Reading a nanobody interface against a phosphoribulokinase/uridine kinase domain protein

The target, a phosphoribulokinase/uridine kinase domain-containing protein from Bacilli (possibly just one domain of it): MINKTTDKTFLLGIDGCGGAGKSTLAQAFKEVDANNVTVIHMDDFYKPSILREPEKKEEIGGNWDCERVKKQILLPLSKNQSTKYQRYDWNRDELAEWHDVPAGGLVVIEGCYSLINNLNEFYDYKIWVDTPRDLRLSRGIERDGEGNRHLWEDLWMPAEEQYIREQQPLKTVDLRVDGTGKESDIKNLELTFL

The starting binder, a 116-residue nanobody: EVKLVESGGGLVQPGGSLRLSCAASGSFSSFQAEGWYRQTPGKQRDLVADIINAVLINYGDSVKGRFTISRDNTKNTVYLQMNSLKPEDTAVYYCYGVLGGRGIYWGQGTQVTVSS

Backbone model:
């Protein structure tokens, strides 16, 4: 059970490169007290392709709708107001159904770019999941298949490296967590943190 | 909804040429990556050629120098010009595109058969 001593929603950001183990960490928080923890995935906040501006294609995190994350999630919850958000549907390339997010308790926003400059100031606590590049790549290929290695190496990982280099989110985090699969440290963190 | 439709496959003799087309339809801006894979029965799909971020072109080792990928932005179509075709190029050719994240869109495939 997550202890709440105030009438406040606690906002936790979990960032890291693709394949780092962010979802595993977010799930660990939810398993502490499922009734008081909401996990929100950054991948639900992609922009439909028709809304993307070609001249901003090189913008860091530009395919993610940071304004929608801010408007639908971070702003209302920072004021302890229940909200709802619209999920991006990857198969249809469209916004789809709405999900309710109750105020109070812990709300975890997890995914690459969750600590991007536009969103960084909203979080009460910020975590970066560290995992070596080779392990992240092998995890991605295991999920997506060997034929997609070049998408990881030439498209997705370089974009993440540019993000880290230019915005330096690691200098803003309160904690760095080892994502190589040693989950006992995650459970100790949950007890200390909450 | 985004759909990818391949055309231009068929039967050709060794040393011949074919040009495949992949037309994208629906609410479409641009792909972050787009191109072609191929698959022979019982094997995984192999990269043939693609264009990443409209700049980086990749070719599979076995087709480099013989195949050329290109794009017509006005028609939302990517092409694969296949020259000097060999029997080992016989496969189902799939168009693909990445609009964002790690979601990959696939066409239904077009058969290319190279035989005498």
């Amino acid at each position: 059970m997550i202890n709440k001593t105030t009438d406040k929603t606690f906002l936790l950001g979990i960032d890291g490169c693709g394949g780092a183990g962010k979802s595993t960490l977010a799930q660990a928080f939810k398993e502490v007290d499922a009734n008081n923890v909401t996990v929100i995935h950054m991948d639900d906040f992609y922009k439909p392709s028709i809304l993307r501006e070609p001249e901003k294609k090189e913008e860091i995190g530009g395919n993610w709708d940071c304004e929608r994350v801010k408007k639908q999630i971070l702003l209302p919850l920072s004021k302890n107001q229940s909200t709802k958000y619209q999920r991006y549907d990857w198969n249809r390339d469209e916004l789809a159904e709405w999900h309710d997010v109750p105020a109070g308790g812990l709300v975890v926003i997890e995914g690459c770019y969750s600590l991007i400059n536009n969103l960084n100031e909203f979080y009460d606590y910020k975590i970066w999941v560290d995992t070596p590049r080779d392990l992240r790549l092998s995890r991605g290929i295991e999920r997506d298949g060997e034929g997609n290695r070049h998408l990881w190496e030439d498209l997705w990982m370089p974009a993440e490296e540019q993000y880290i280099r230019e915005q330096q989110p690691l200098k803003t985090v309160d904690l760095r967590v080892d994502g190589t699969g040693k989950e006992s440290d995650i459970k100790n963190l949950e007890l200390t943190f909450l | 909804e985004v759909k990818l439709v391949e055309s231009g496959g068929g039967l050709v003799q060794p040393g011949g040429s074919l040009r495949l087309s992949c037309a994208a339809s629906g609410s479409f801006s641009s792909f972050q990556a787009e191109g072609w894979y191929r698959q022979t029965p019982g094997k995984q799909r192999d990269l043939v050629a693609d264009i990443i971020n409209a700049v980086l072109i990749n070719y599979g080792d076995s087709v480099k120098g013989r195949f050329t990928i290109s794009r017509d932005n006005t028609k939302n179509t990517v092409y694969l010009q296949m020259n000097s075709l060999k029997p080992e190029d016989t496969a189902v050719y799939y168009c693909y595109g990445v609009l964002g994240g790690r979601g990959i869109y696939w066409g239904q495939g077009t058969q290319v058969t190279v035989s005498s």

The site has a helical section that offers the target's Leu151, Trp152, Leu155 and Trp156 as hydrophobic surface, edged by His150, Asp154 and Glu160. It also includes the target's Tyr46 to Lys57 stretch and a loop bearing Trp90. At the start, the binder's CDR1 reaches target Ser49 and Lys57, CDR2 lies against the helical section, and CDR3 touches all of these regions.

All structures and binding effects here are computed predictions, not measurements. Numbering runs sequentially along each chain, without an antibody numbering scheme. Each step makes one or two substitutions in the binder and is compared with the reference, meaning the best design up to that point.

1. If the binder acquires Ser30→Leu in CDR1, the complex is predicted to be more stable. Ser30 hydrogen-bonds to target Lys57, whereas leucine settles against target Ser49, Arg52 and Pro54. Its neighbours shift too: binder Ser29 gains a backbone hydrogen bond to target Lys57, and binder Ser27 lets go of target Ser49 and Ile50. A proline ring and the carbon stem of an arginine make good partners for leucine, so the added nonpolar contact probably outweighs the losses. Leu30 is carried forward.

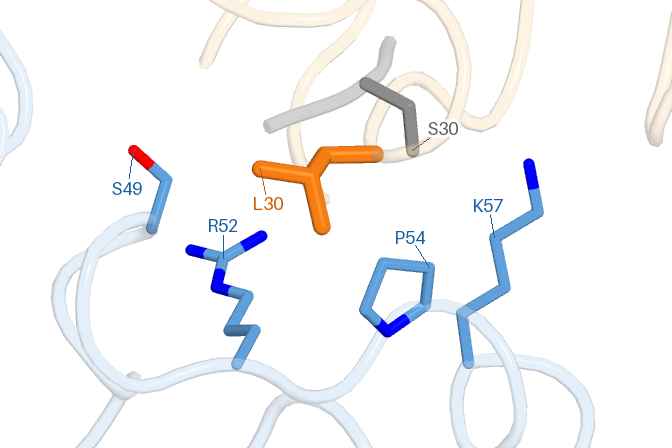
Ser30→Leu beside target Ser49, Arg52, Pro54 and Lys57, with the old side chain in gray, the new one in orange and target residues in blue. Each close-up shows one of several predicted models, with close polar atoms joined by dashes; some don't hold up in repeat predictions, and the text doesn't count them.

2. The Phe31→Leu variant is predicted to bind less well than the reference. Phe31, in CDR1, hydrogen-bonds to target Lys57 through its backbone, and with leucine there the binder cannot be placed reliably. Leucine has the same backbone atoms, so the contacts do not explain the result. Perhaps the aromatic ring helps hold the loop in shape. Phe31 stays.

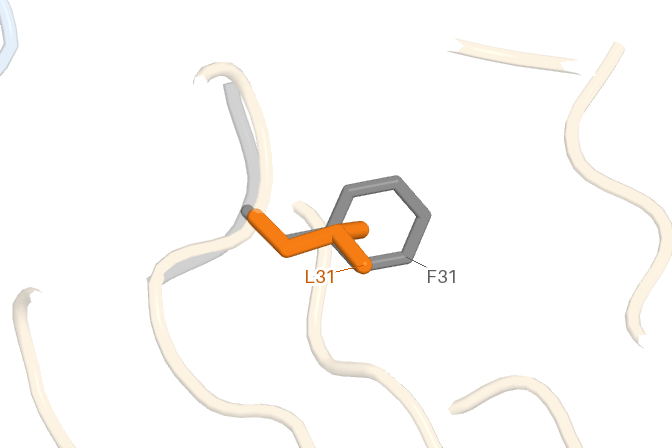
Phe31→Leu, with no target residue near enough to draw.

3. With Phe28→Tyr, the binder is expected to perform about like the reference. This CDR1 phenylalanine only grazes target Lys57, and the tyrosine makes no lasting contact at all. An extra hydroxyl with no partner on the target presumably has little to offer. The reference is unchanged.

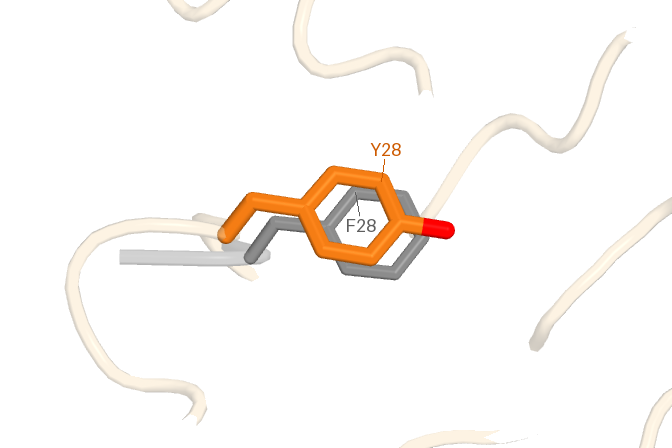
Phe28→Tyr, shown without target residues because none lies close by.

4. Upon Asp50→Ser in CDR2 and Val98→Ile in CDR3, the complex is predicted to form far less readily. In the reference, Asp50 hydrogen-bonds to target His150, and Val98 rests on target Leu151 and Leu155. The variant has no trustworthy binding position. Serine is shorter than aspartate and uncharged, so it may fail to hold the histidine, while isoleucine adds bulk against the helix. This step alone cannot separate those effects, and the pair is dropped.

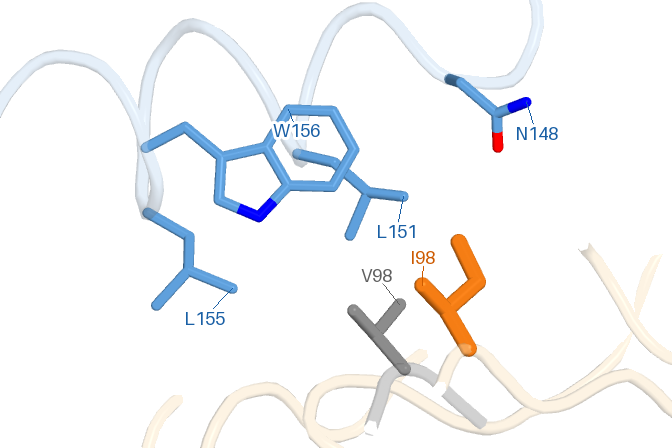
Val98→Ile near target Asn148, Leu151, Leu155 and Trp156.

5. Tyr96→Phe together with Leu99→Ile, both in CDR3, greatly weakens predicted binding. In the reference, Tyr96 hydrogen-bonds to target His150 and touches target Leu151. Leu99 leans on target Ser49 and makes a backbone hydrogen bond to target Arg52. The variant's placement is too uncertain for new contacts to be read. Both substitutions look conservative, but one removes a hydrogen-bonding hydroxyl and the other moves a branch next to the backbone, where it can restrict the loop. Either could be responsible, and neither is kept.

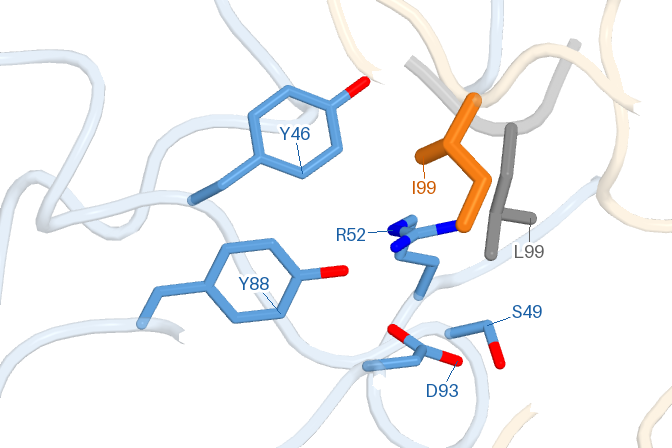
Leu99→Ile among target Tyr46, Ser49, Arg52, Tyr88 and Asp93.

6. Against the reference, Asn58→His in CDR2 plus Gly103→Tyr in CDR3 is predicted to make a far better binder. Histidine keeps the asparagine's hydrogen bond to target Asp154 and also lays its ring against that residue and target His150. Gly103 hardly reaches target Trp90, but tyrosine sits against both Trp90 and Asn91, and binder Tyr105 now presses on the tryptophan too. There are apparent costs: binder Tyr37, Ile52 and Val98 lose packing with target His150, Asp154 and Leu151 respectively, and binder Arg102 comes near the like-charged target Lys22. The new rings likely repay this by covering more surface, though their separate shares are unknown. Both are carried forward.

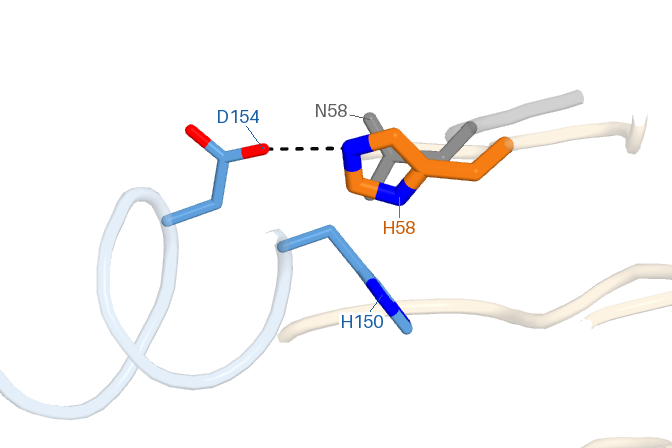
Asn58→His next to target His150 and Asp154.

7. If the binder takes the reversion Leu30→Ser, the complex is expected to be less stable. Leucine's packing against target Ser49, Arg52 and Pro54 shrinks to a faint touch on Ser49 and Arg52, and binder Phe31 loses its backbone hydrogen bond to target Lys57. This mirrors step 1 in a changed background, supporting the idea that the patch suits a larger nonpolar side chain. Leu30 remains.

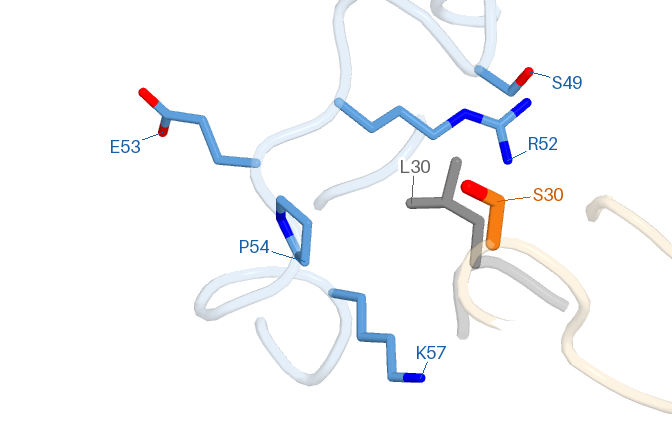
Leu30→Ser facing target Ser49, Arg52, Glu53, Pro54 and Lys57.

8. The variant with His58→Arg and Gly100→Thr falls far short of the reference in predicted binding. No dependable arrangement of the complex emerges. Arginine might seem a natural partner for target Asp154, but it gives up the compact ring that fits against both that residue and target His150. Gly100, in CDR3, sits just within reach of target Tyr46, Asn63 and Trp90, where threonine could crowd the site or stiffen the loop. The cause remains unassigned, and both are discarded.

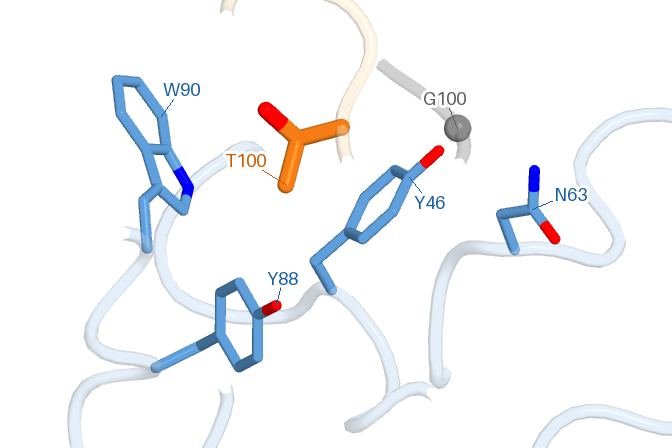
Gly100→Thr amid target Tyr46, Asn63, Tyr88 and Trp90.

9. With Val98→Ile on its own, the binder is predicted to outperform the reference. Valine at this stage contacts target Leu155 and Trp156. Isoleucine keeps both and also reaches target Leu151, which binder Ile104 stops touching. The extra carbon plausibly fills this hydrophobic patch more snugly. That makes Asp50→Ser the likelier culprit in step 4, although the background has changed since then. Ile98 joins the reference.

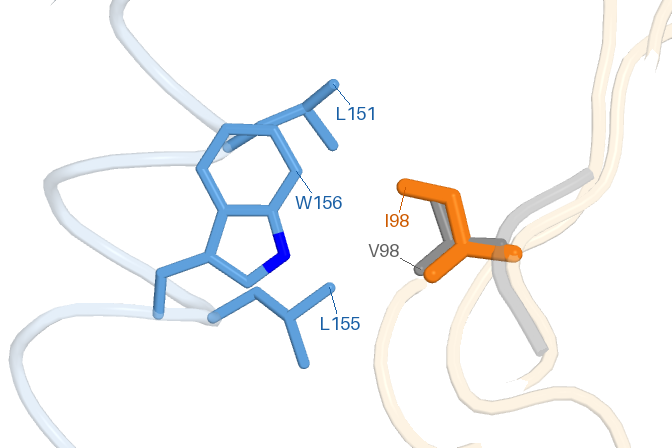
Val98→Ile against target Leu151, Leu155 and Trp156.

10. Upon Phe31→Tyr in CDR1 and Ala54→Glu in CDR2, the complex is expected to form more readily. Tyr31 keeps the aromatic ring and the backbone hydrogen bond to target Lys57. Ala54 has no consistent contact, whereas the longer, negatively charged glutamate forms a salt bridge with that same lysine. The salt bridge is the most visible explanation, but neither substitution is tested alone. Both are carried forward.

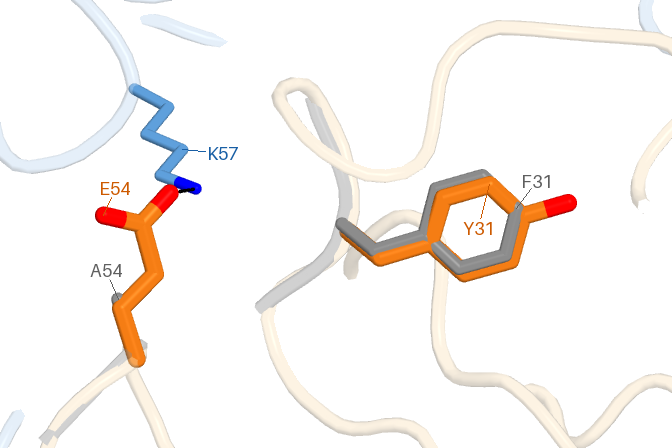
Phe31→Tyr and Ala54→Glu with target Lys57.

11. Ala33→Ser in CDR1 with Leu99→Tyr sharply weakens predicted binding. Alanine only brushes target Leu155, and serine does little more, bringing a polar hydroxyl to the fringe of target Leu151 and Leu155. Tyr99 retains the backbone hydrogen bond to target Arg52 but loses leucine's contact with target Ser49. Other contacts go as well: binder Val2 with target Asp93, Leu30 with target Arg52, and Tyr31 with target Lys57. Such scattered losses suggest that the pair disturbs how the binder sits, and it is not kept.

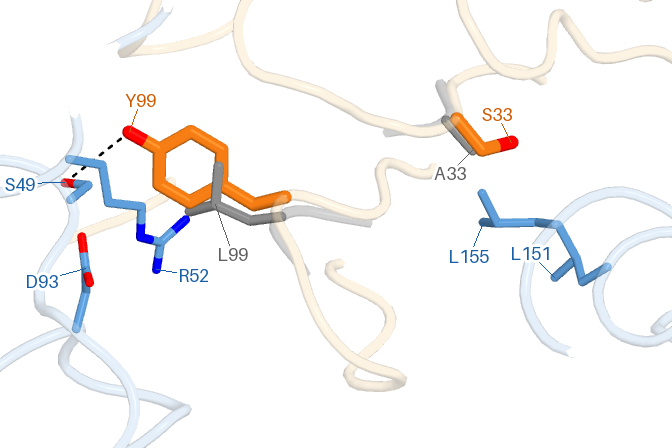
Leu99→Tyr and Ala33→Ser with target Ser49, Arg52, Asp93, Leu151 and Leu155.

12. Against the reference, Asn53→Arg in CDR2 is predicted to leave binding essentially unchanged. Asparagine scarcely meets target Leu155, while arginine lies against it and forms a salt bridge with target Glu58. The contacts look like a gain, so they do not explain the tie. Possibly the cost of ordering and partly dehydrating a flexible, charged side chain cancels the benefit. Asn53 stays.

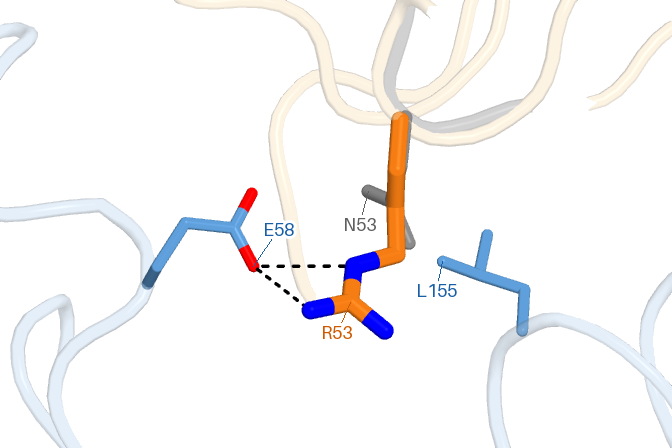
Asn53→Arg near target Glu58 and Leu155.

13. Should the binder acquire Gly100→Asn and Arg102→Tyr in CDR3, the modelled complex is less stable. Asn100 goes well beyond glycine's light contacts, nestling against target Tyr46 and Trp90 and hydrogen-bonding to target Arg52 and Tyr88. Tyr102 keeps arginine's packing with target Trp152 and Trp156 and removes a like-charge approach to target Arg143, but the salt bridge to target Glu160 becomes a neutral hydrogen bond. Binder Tyr37 and Ile104 gain packing with target Asn148 and Trp156 respectively, while binder Gly101 loses its backbone hydrogen bond to target Tyr46. The lost salt bridge and backbone bond may matter more than all the additions. Neither substitution is retained.

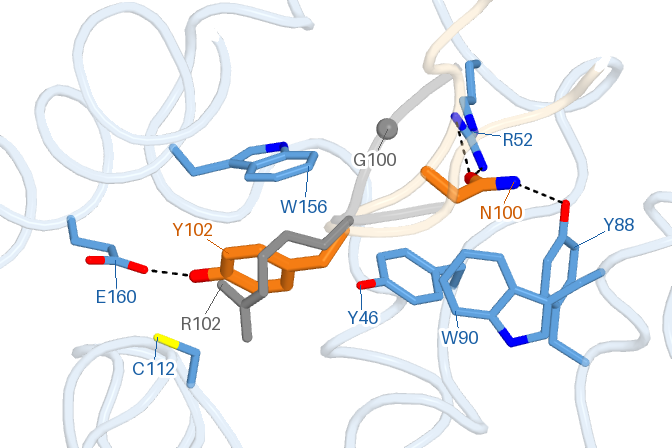
Arg102→Tyr and Gly100→Asn with target Tyr46, Arg52, Tyr88, Trp90, Cys112, Trp156 and Glu160.

14. The variant combining Tyr31→Phe and Leu99→Arg is expected to underperform the reference. Phe31 now only skims target Lys57, without the backbone hydrogen bond. Arg99 trades leucine's contacts for a salt bridge with target Asp93, hydrogen bonds to target Ser49 and Tyr88, and a backbone hydrogen bond to target Tyr46, which binder Gly101 no longer holds. It also puts a positive charge close to target Arg52. That repulsion and the lost backbone bonds could outweigh the new polar contacts, though the substitutions cannot be judged separately. The reference stands.

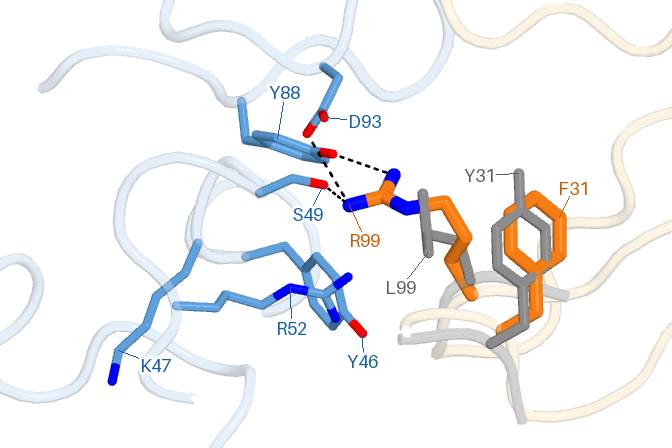
Leu99→Arg and Tyr31→Phe with target Tyr46, Lys47, Ser49, Arg52, Tyr88 and Asp93.

15. With Ala33→Ile and Tyr103→Gly, the binder is predicted to perform far below the reference. It no longer has a convincing position on the target. Glycine removes the ring that lies against target Trp90 and by now also hydrogen-bonds to target Asn91. Isoleucine adds bulk where alanine just reaches target Leu155. Losing the tyrosine is a plausible cause in light of step 6, but crowding at position 33 could also contribute. Both are dropped.

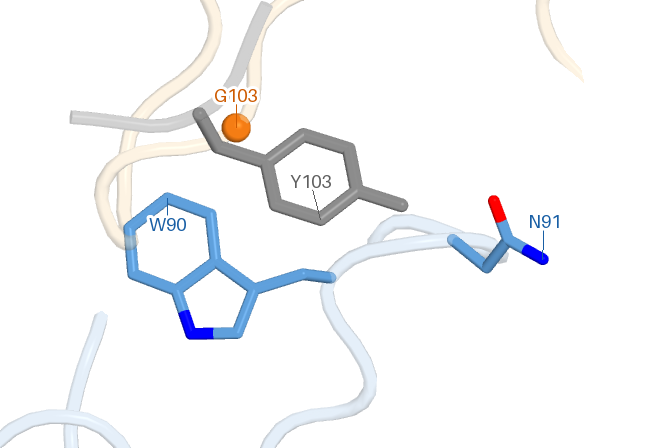
Tyr103→Gly beside target Trp90 and Asn91, with the variant laid onto the earlier design's pose.

The best design overall comes from step 10 and carries Ser30→Leu, Phe31→Tyr, Ala54→Glu, Asn58→His, Val98→Ile and Gly103→Tyr. It is predicted to bind far better than the starting nanobody, and its interface is modelled with confidence.

Its sequence: EVKLVESGGGLVQPGGSLRLSCAASGSFSLYQAEGWYRQTPGKQRDLVADIINEVLIHYGDSVKGRFTISRDNTKNTVYLQMNSLKPEDTAVYYCYGILGGRYIYWGQGTQVTVSS

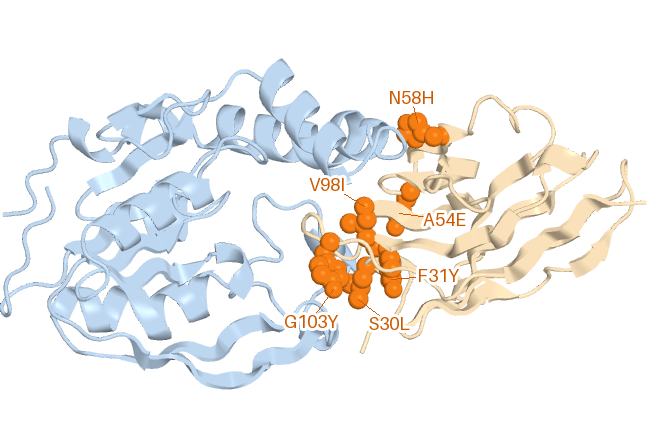
The whole final complex, with the target in pale blue, the binder in pale orange and the side chains that differ from the start as orange spheres.

So what does this target want? The predictions favor well-fitted nonpolar side chains at two patches: binder Leu30 against target Ser49, Arg52 and Pro54, and binder Ile98 against target Leu151, Leu155 and Trp156. These preferences have the firmest support because each is tested alone. Position 31 also seems to need an aromatic ring, as leucine there fares worse.

From paired substitutions, the predictions favor an aromatic residue at binder position 103 for target Trp90, histidine at 58 for target His150 and Asp154, and an acidic residue at 54 for target Lys57. They also favor keeping binder Asp50 for target His150, Arg102 for target Glu160 and the neighbouring tryptophans, and the Leu99, Gly100, Gly101 segment, whose backbone bonds to target Arg52, Tyr46 and Trp156.

As for what to avoid, every variant that replaces binder Ala33, Asp50, Tyr96, Leu99, Gly100 or Arg102 loses predicted binding, though always with a second substitution present. Changes at positions 28 and 53 bring no evident benefit. Extra polar contacts are not enough by themselves, and the predictions favor additions that leave the CDR3 backbone hydrogen bonds in place.